Side-chain changes in a minibinder for a restriction endonuclease S subunit

The target was restriction endonuclease subunit S from Corynebacterium, possibly a single domain of it.

Target sequence: MPVVDSSIWQEFVIGDLFEVKTSRTYAVRELEEITVGDEETINYVVRTKFNNGIKYRVHNTNELVVCPAGTISFGAENSVFFYQDEDYVVGRDVAYVDTQHLSRKVCLFLTAVLNTLTNRYSYD

Starting binder sequence: MSLDLIKIKVHFSEYVNELRSKFKESGSGSLEEKLEEILEYAFEKIKKIEDPESKINFLSAVLIILAAHGKNKKIASEVFSLFEKN

Structure prediction before any mutation:
């Protein structure tokens, strides 16, 4: 593990630097998969490190509590951050950084910085 | 609850002062415009930094600037205080 001079760095909890929010979470059994035909759909973001965090799209009912587009989702265990271009619903242990006041370009850069600084020592 | 406990290592360097100066120099545009100007500068600069430790220090400075101009300015003041003491 590379050693950085600890006299020039500090550890912060991400919620102290940015506004972190949670939402109602959904298990797979609580959600309806899409069917053939034009129905309202929404991304289901979970703790995967693949596919921008998206497991698949699900049927979007008026009763779902959605996380807003323009935010950065992340999971507790893998600390992988994803910028979400669209509204989404989340699975267990997924939260988001509320970046709705920032442009897409700024958010994409911030997402890359967060991933670099939190996943510096990459391993499984 | 546990999600807000994700920790991040932030490296203090002279890059923070460089980016703060660039932010102040950007004129009287909106906050969004100032941030985009800083990020364009940062995007080009990070490509030219070859040393991995210097890249981390620079990205830490970018993070500090973005956190300081987010919704929570109290956090920004606390972060900059730590940099000034170090």
């Amino acid at each position: 593990m590379p050693v950085v001079d600890s006299s020039i760095w500090q550890e912060f909890v991400i919620g102290d630097l940015f506004e972190v929010k949670t939402s109602r979470t959904y298990a797979v059994r609580e959600l309806e998969e899409i069917t053939v035909g034009d129905e309202e759909t929404i991304n289901y973001v979970v703790r995967t490190k693949f596919n921008n965090g998206i497991k698949y799209r699900v049927h979007n009912t008026n009763e779902l509590v959605v996380c807003p587009a323009g935010t950065i989702s992340f999971g507790a265990e893998n600390s992988v951050f994803f910028y979400q271009d669209e509204d989404y619903v989340v699975g267990r242990d997924v939260a988001y950084v509320d970046t709705q006041h920032l442009s897409r370009k700024v958010c994409l850069f911030l997402t890359a910085v967060l991933n670099t600084l939190t996943n510096r020592y990459s391993y499984d | 609850m546990s999600l807000d406990l994700i920790k991040i290592k932030v490296h203090f360097s002279e890059y923070v002062n460089e980016l703060r100066s660039k932010f102040k120099e950007s004129g009287s545009g909106s906050l969004e415009e100032k941030l985009e100007e800083i990020l364009e500068y940062a995007f080009e600069k990070i490509k030219k930094i070859e040393d991995p430790e210097s890249k981390i220090n620079f990205l830490s400075a970018v993070l500090i600037i973005l956190a300081a101009h987010g919704k929570n300015k109290k956090i920004a003041s606390e972060v900059f205080s730590l940099f000034e003491k170090n």

All structures and binding outcomes below were estimated by computation, and none has been measured.

With binder Phe43 changed to Tyr, Ile56 to Glu and Leu59 to Gln, the target was predicted to be engaged worse than by the starting design. Glu56 formed a salt bridge with target Arg120, but Tyr43 only grazed target Phe109, and Gln59 brought a polar amide against target Val113 and Thr116. The new charge pair may not have repaid the loss of hydrocarbon surface.

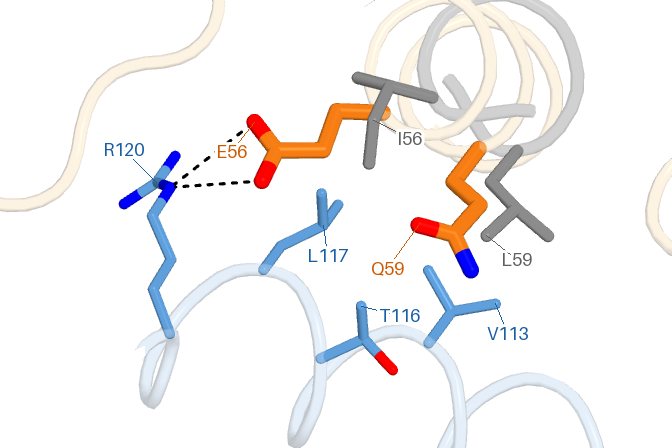
Ile56 to Glu and Leu59 to Gln beside target Val113, Thr116, Leu117 and Arg120, with old side chains gray, new ones orange and target residues blue. The close-ups each come from a single predicted structure, whose polar contacts are dashed; a bond that most other predictions lack is treated as absent in the text.

The predicted effect on affinity of changing binder Ile8 to Leu, Glu32 to Asp and Leu66 to Val was detrimental. Leu8 traded side-chain contact with target Phe12 for Leu114, while Val66 still reached target Leu110. Asp32, one carbon shorter than Glu, lost the hydrogen bonds to target Ser103, a possible contributor.

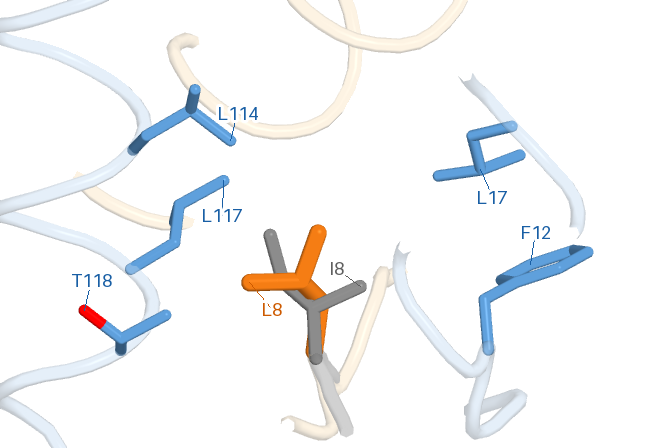
Ile8 to Leu near target Phe12, Leu114, Leu117 and Thr118.

The binder was altered by changing Ile6 to Phe, Phe12 to Met and Ser60 to Phe. Its predicted grip was greatly loosened, and no reliable complex emerged. Ile6 had rested against target Phe74, Ala76 and Ser79, and Ser60 had been close to target Leu117, so either new ring might have caused crowding.

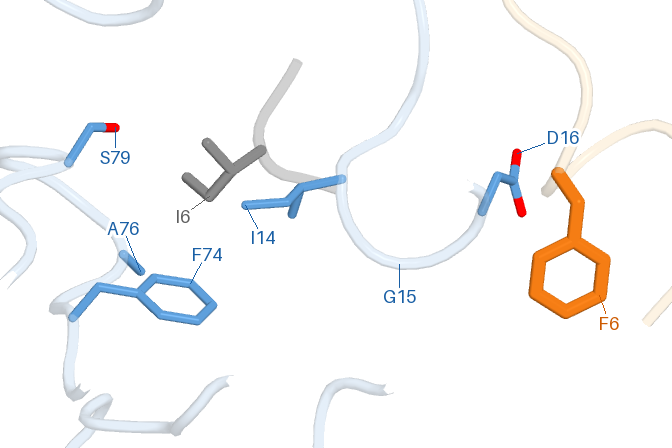
Ile6 to Phe, laid onto the earlier pose, near target Ile14, Phe74, Ala76 and Ser79.

With binder Leu3 changed to Phe, Glu14 to Gly, Val79 to Ile and Leu82 to Ala, modelled engagement was about as good as by the running best, still the starting design. Phe3 added target Thr22 and Phe74 to its neighbours and Ile79 reached target Leu17, but Ala82 lost target Phe12. Gains and losses may have cancelled, and the changes were not kept.

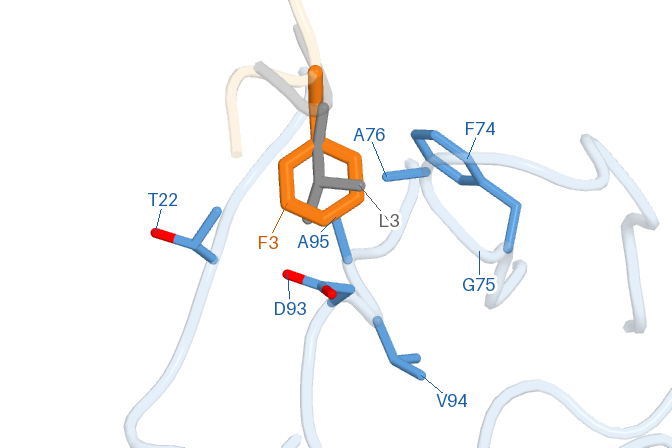
Leu3 to Phe near target Thr22, Phe74, Ala76, Asp93 and Ala95.

The expected effect on affinity of changing binder Leu39 to Lys was severely detrimental. Leucine, in the second helix, had nestled against target Val106 and Phe109; with lysine, the binder could not be placed with confidence. Burying a charge on this nonpolar patch, near target Lys105, was probably costly.

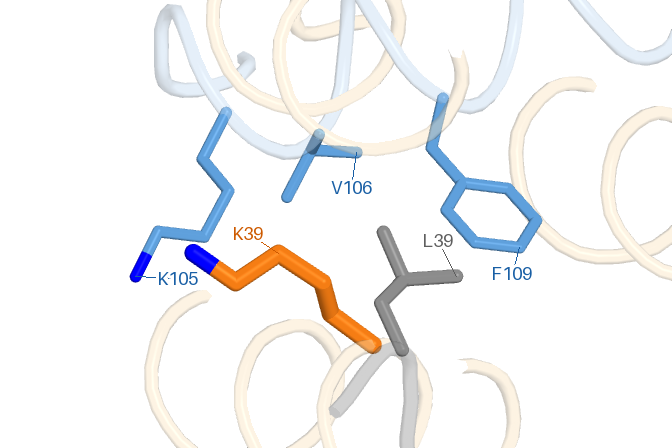
Leu39 to Lys, laid onto the earlier pose, beside target Lys105, Val106 and Phe109.

Changing binder Ile6 to Ser, Phe43 to Val and Ile75 to Lys left the predicted grip about as it was. Ser6 kept the backbone bond to target Ile14 and gained a hydrogen bond to target Ser79, perhaps offsetting lost packing. Val43 scarcely reached target Phe109, and Lys75 had no steady partner. The starting design remained the running best.

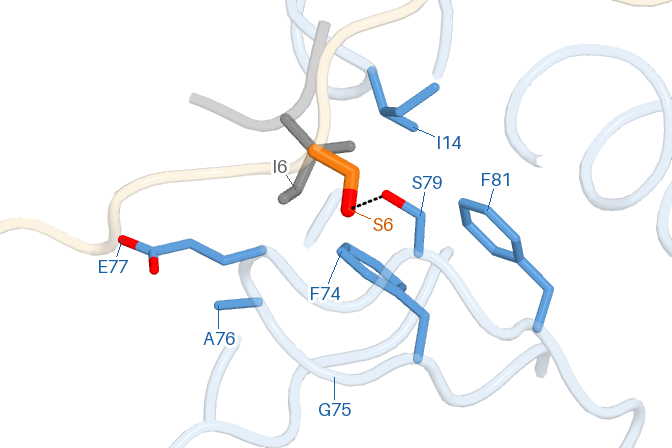
Ile6 to Ser near target Ile14, Phe74, Ala76 and Ser79.

With binder Leu39 changed to Gln, Glu40 to Met, Glu53 to Asp and Leu63 to Tyr, predicted engagement was far worse than by the running best, with no dependable pose. Met40 could not keep the salt bridge to target Lys105. Polar groups also replaced two leucines on hydrophobic surface, Leu63 having met target Phe18, Val113, Leu114 and Leu117. Any of these could have mattered.

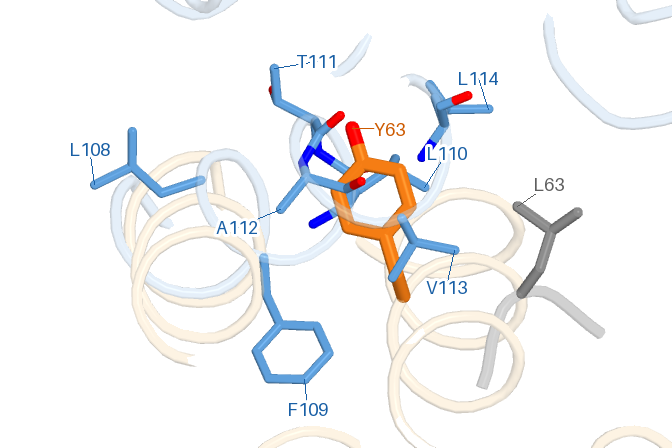
Leu63 to Tyr, laid onto the earlier pose, near target Leu110, Val113 and Leu114.

The modelled effect on affinity of changing binder Ala67 to Gly was strongly detrimental, leaving the pose uncertain. The alanine methyl had fitted against target Leu17 and Phe18. Glycine removed that group and may also have destabilised the binder's third helix.

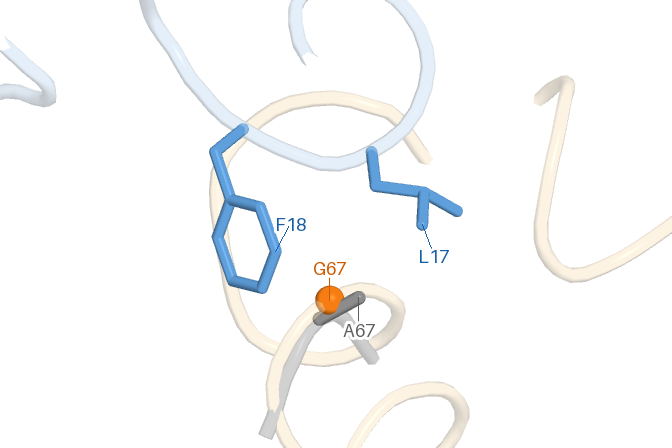
Ala67 to Gly beside target Leu17 and Phe18.

The binder was altered by changing Ile8 to Val, Phe12 to Ile and Ile75 to Arg. Its predicted grip was tightened, and this design became the running best. Val8 touched fewer side chains but kept its backbone bond to target Phe12. Ile12 gained a backbone bond and packing with target Ile8, while Arg75 made no lasting contact. Beta-branched residues favor strands, so longer pairing between binder and target strands was a plausible explanation.

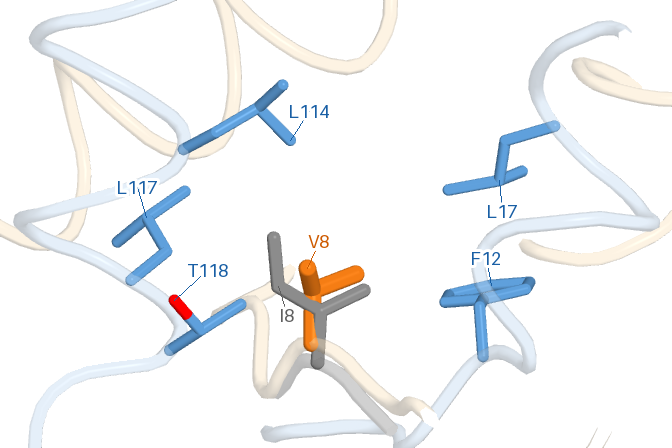
Ile8 to Val near target Phe12, Leu117 and Thr118.

With binder Ile56 changed to Met, the target was predicted to be engaged about as well as by the running best. Isoleucine had only brushed target Thr116 and Leu117, whereas the longer methionine lay against Thr116 and Arg120. The added contact brought no evident benefit and was not kept.

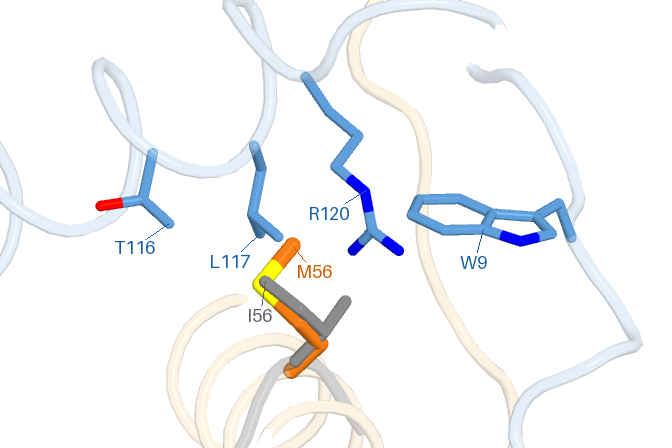
Ile56 to Met near target Thr116, Leu117 and Arg120.

The computed effect on affinity of changing binder Ile12 to Ser, Leu39 to Trp, Phe43 to Tyr and Leu59 to Asn was heavily detrimental, and no credible complex was found. Ser12 and Asn59 removed hydrocarbon that had met target Ile8 and Thr116, respectively, and Trp39 may have been too bulky for the leucine site. Their separate effects were unresolved.

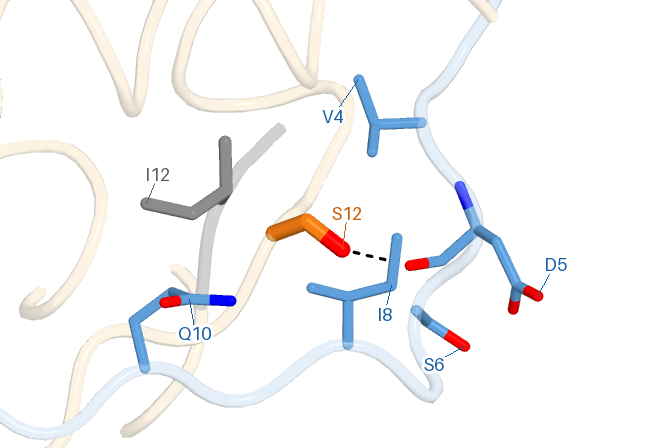
Ile12 to Ser near target Asp5, Ser6, Ile8 and Gln10.

Changing binder Lys9 to Tyr, His11 to Phe and Phe83 to Asp greatly loosened the predicted grip. Tyr9 added contacts with target Trp9 and Tyr121 and a hydrogen bond to Glu11, and Phe11 reached target Ile8. These gains did not explain the outcome. Asp83, without a steady target partner, might have disturbed the binder's own packing.

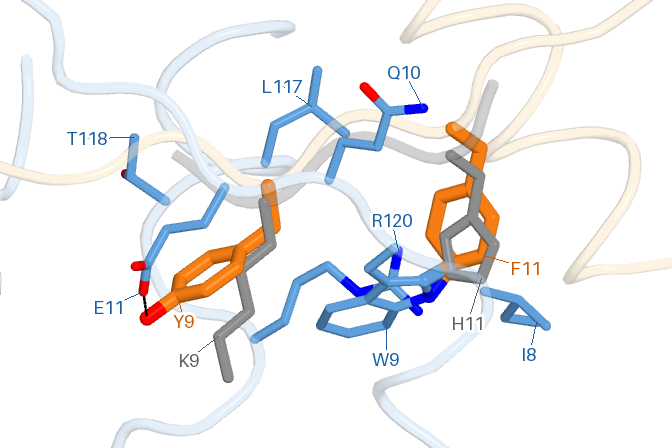
Lys9 to Tyr and His11 to Phe near target Ile8, Trp9 and Glu11.

With binder Leu5 changed to Lys, predicted engagement was better than by the running best, and the change was carried forward. Neither side chain at this strand position touched the target steadily. Elsewhere binder Met1 gained target Val94 and Ala95 while other contacts disappeared, so the contacts offered no clear explanation.

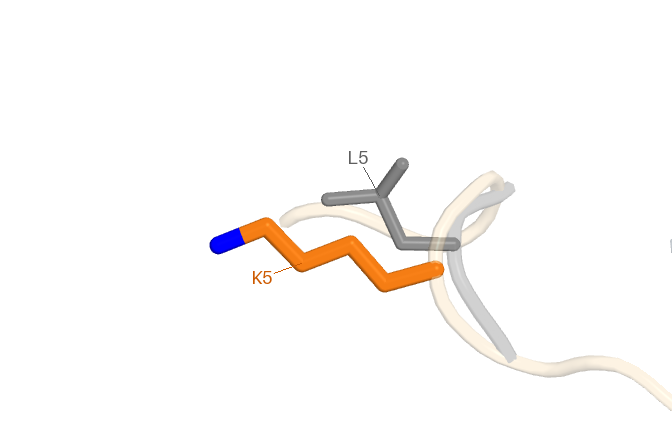
Leu5 to Lys, with no target residue close enough to be drawn.

The expected effect on affinity of changing binder Val10 to Ile, Ile56 to Met and Phe83 to Trp was strongly detrimental. Ile10 kept valine's contacts, and Met56, which had been neutral alone, exchanged target Arg120 for Thr116. Trp83 lost the phenylalanine's contacts with target Phe12 and Leu17, a possible cause that was not isolated.

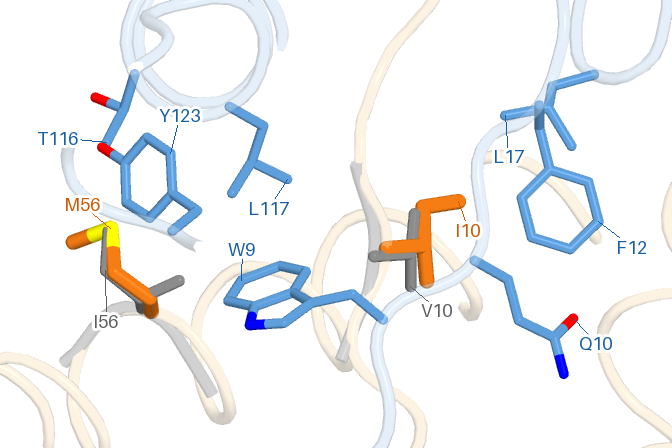
Val10 to Ile and Ile56 to Met near target Gln10, Phe12, Thr116 and Leu117.

The binder was altered by changing Leu3 to Phe, Asp4 to Gly, Phe43 to Tyr and Ile46 to Phe. Its predicted grip was tightened, making this the running best. Tyr43 met target Lys105 and Phe109, Phe46 newly reached Phe109, and Phe3 lay against target Ala76, Asp93 and Ala95. The pose shifted and the strand pairing slid by two residues: Gly4 now bonded to the backbone of target Ile14, and binder Ile6 to that of target Phe12. Glycine's flexibility may have allowed this, though no change could be credited alone.

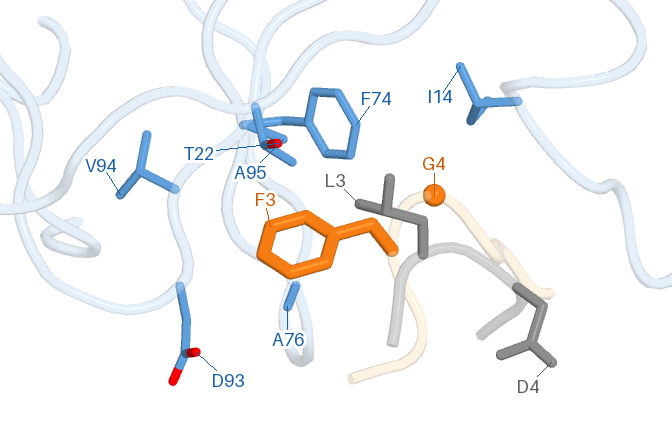
Leu3 to Phe and Asp4 to Gly near target Ile14, Ala76, Asp93 and Ala95.

With binder Gly4 changed to Asp, Val8 to Ile, Ile12 to Leu and Arg75 to Leu, predicted engagement was far worse than by the running best. Asp4 lost the backbone bond to target Ile14, and the strand slid back to its earlier pairing. Leu75 touched target Phe12 but could not replace the hydrogen bonds that arginine had been making to target Gln10 and the Glu11 backbone. Together these changes appeared to undo the newer pose.

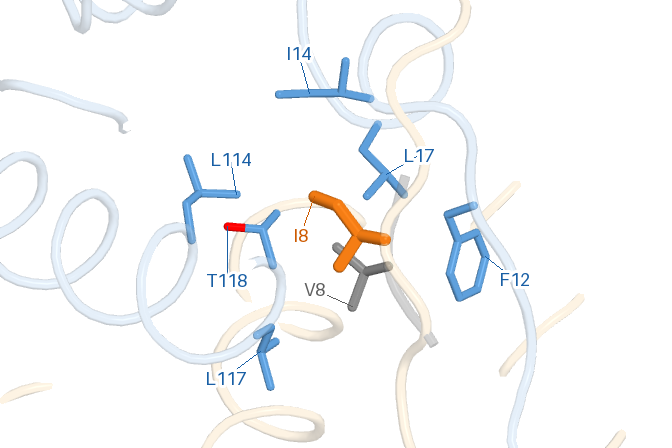
Val8 to Ile, with the old binder laid onto the new pose, near target Phe12, Ile14, Leu117 and Thr118.

The predicted effect on affinity of changing binder Ser2 to Tyr, Phe3 to Ile, Ser13 to Ile and Leu39 to Phe was severely detrimental, with no trustworthy pose. Both serines had been marginal at the interface. Ile3 removed the ring beside target Ala76, Asp93 and Ala95, and Phe39 may have fitted poorly where leucine had met target Val106, Phe109 and Leu110.

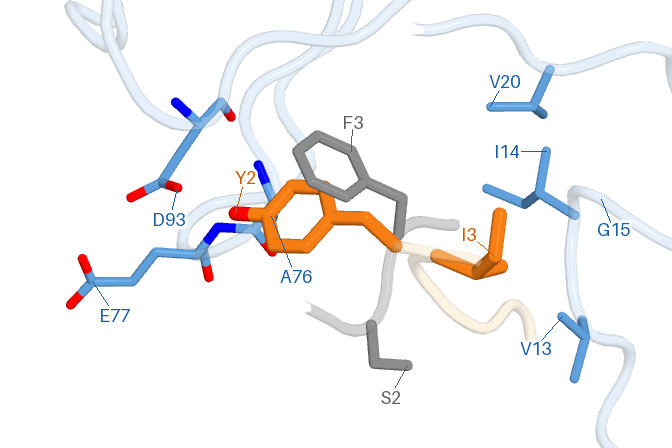
Phe3 to Ile and Ser2 to Tyr near target Val20, Ala76, Glu77 and Asp93.

The best design overall carried Phe3, Gly4, Lys5, Val8, Ile12, Tyr43, Phe46 and Arg75. It had a confidently modelled interface and was predicted to bind far better than the start.

Final binder sequence: MSFGKIKVKVHISEYVNELRSKFKESGSGSLEEKLEEILEYAYEKFKKIEDPESKINFLSAVLIILAAHGKNKKRASEVFSLFEKN

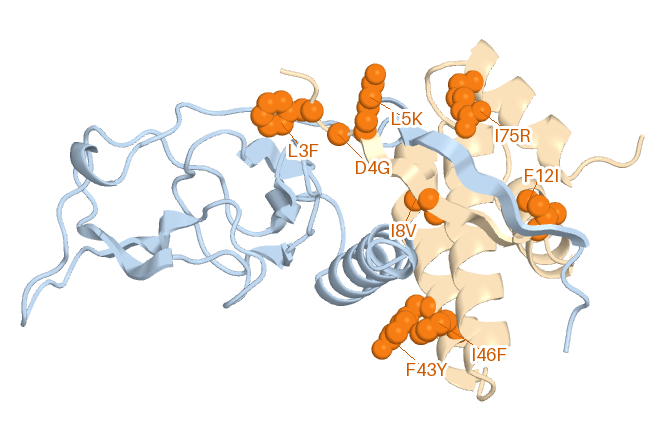
The whole final complex, with the target pale blue, the binder pale orange and side chains that differ from the start as orange spheres.

The predictions favored a binder strand paired with the target's backbone between Asp5 and Ile14, with glycine at binder position 4 and beta-branched residues at 6, 8, 10 and 12. Alongside it, binder Arg75 supplied hydrogen bonds to target Gln10 and Glu11.

They also favored nonpolar cover for the target helix running from Val106 to Leu117, supplied by binder Leu39, Leu59, Val62 and Leu63, with aromatic rings at 43 and 46 against target Phe109. At its edge, binder Glu36 bonded to target Ser103, and Glu40 and Glu44 paired with target Lys105. Binder Ala67, finally resting against target Phe12, provided a small hydrophobic contact.

The clearest things to avoid were lysine at binder position 39 and glycine at 67. Every replacement of Leu39, whether charged, polar or aromatic, accompanied a large predicted loss, although only lysine was tested alone. Polar residues at 59 and replacements of Phe83 were also disfavored, on evidence from combined changes only. Extra contacts did not by themselves ensure better predicted binding.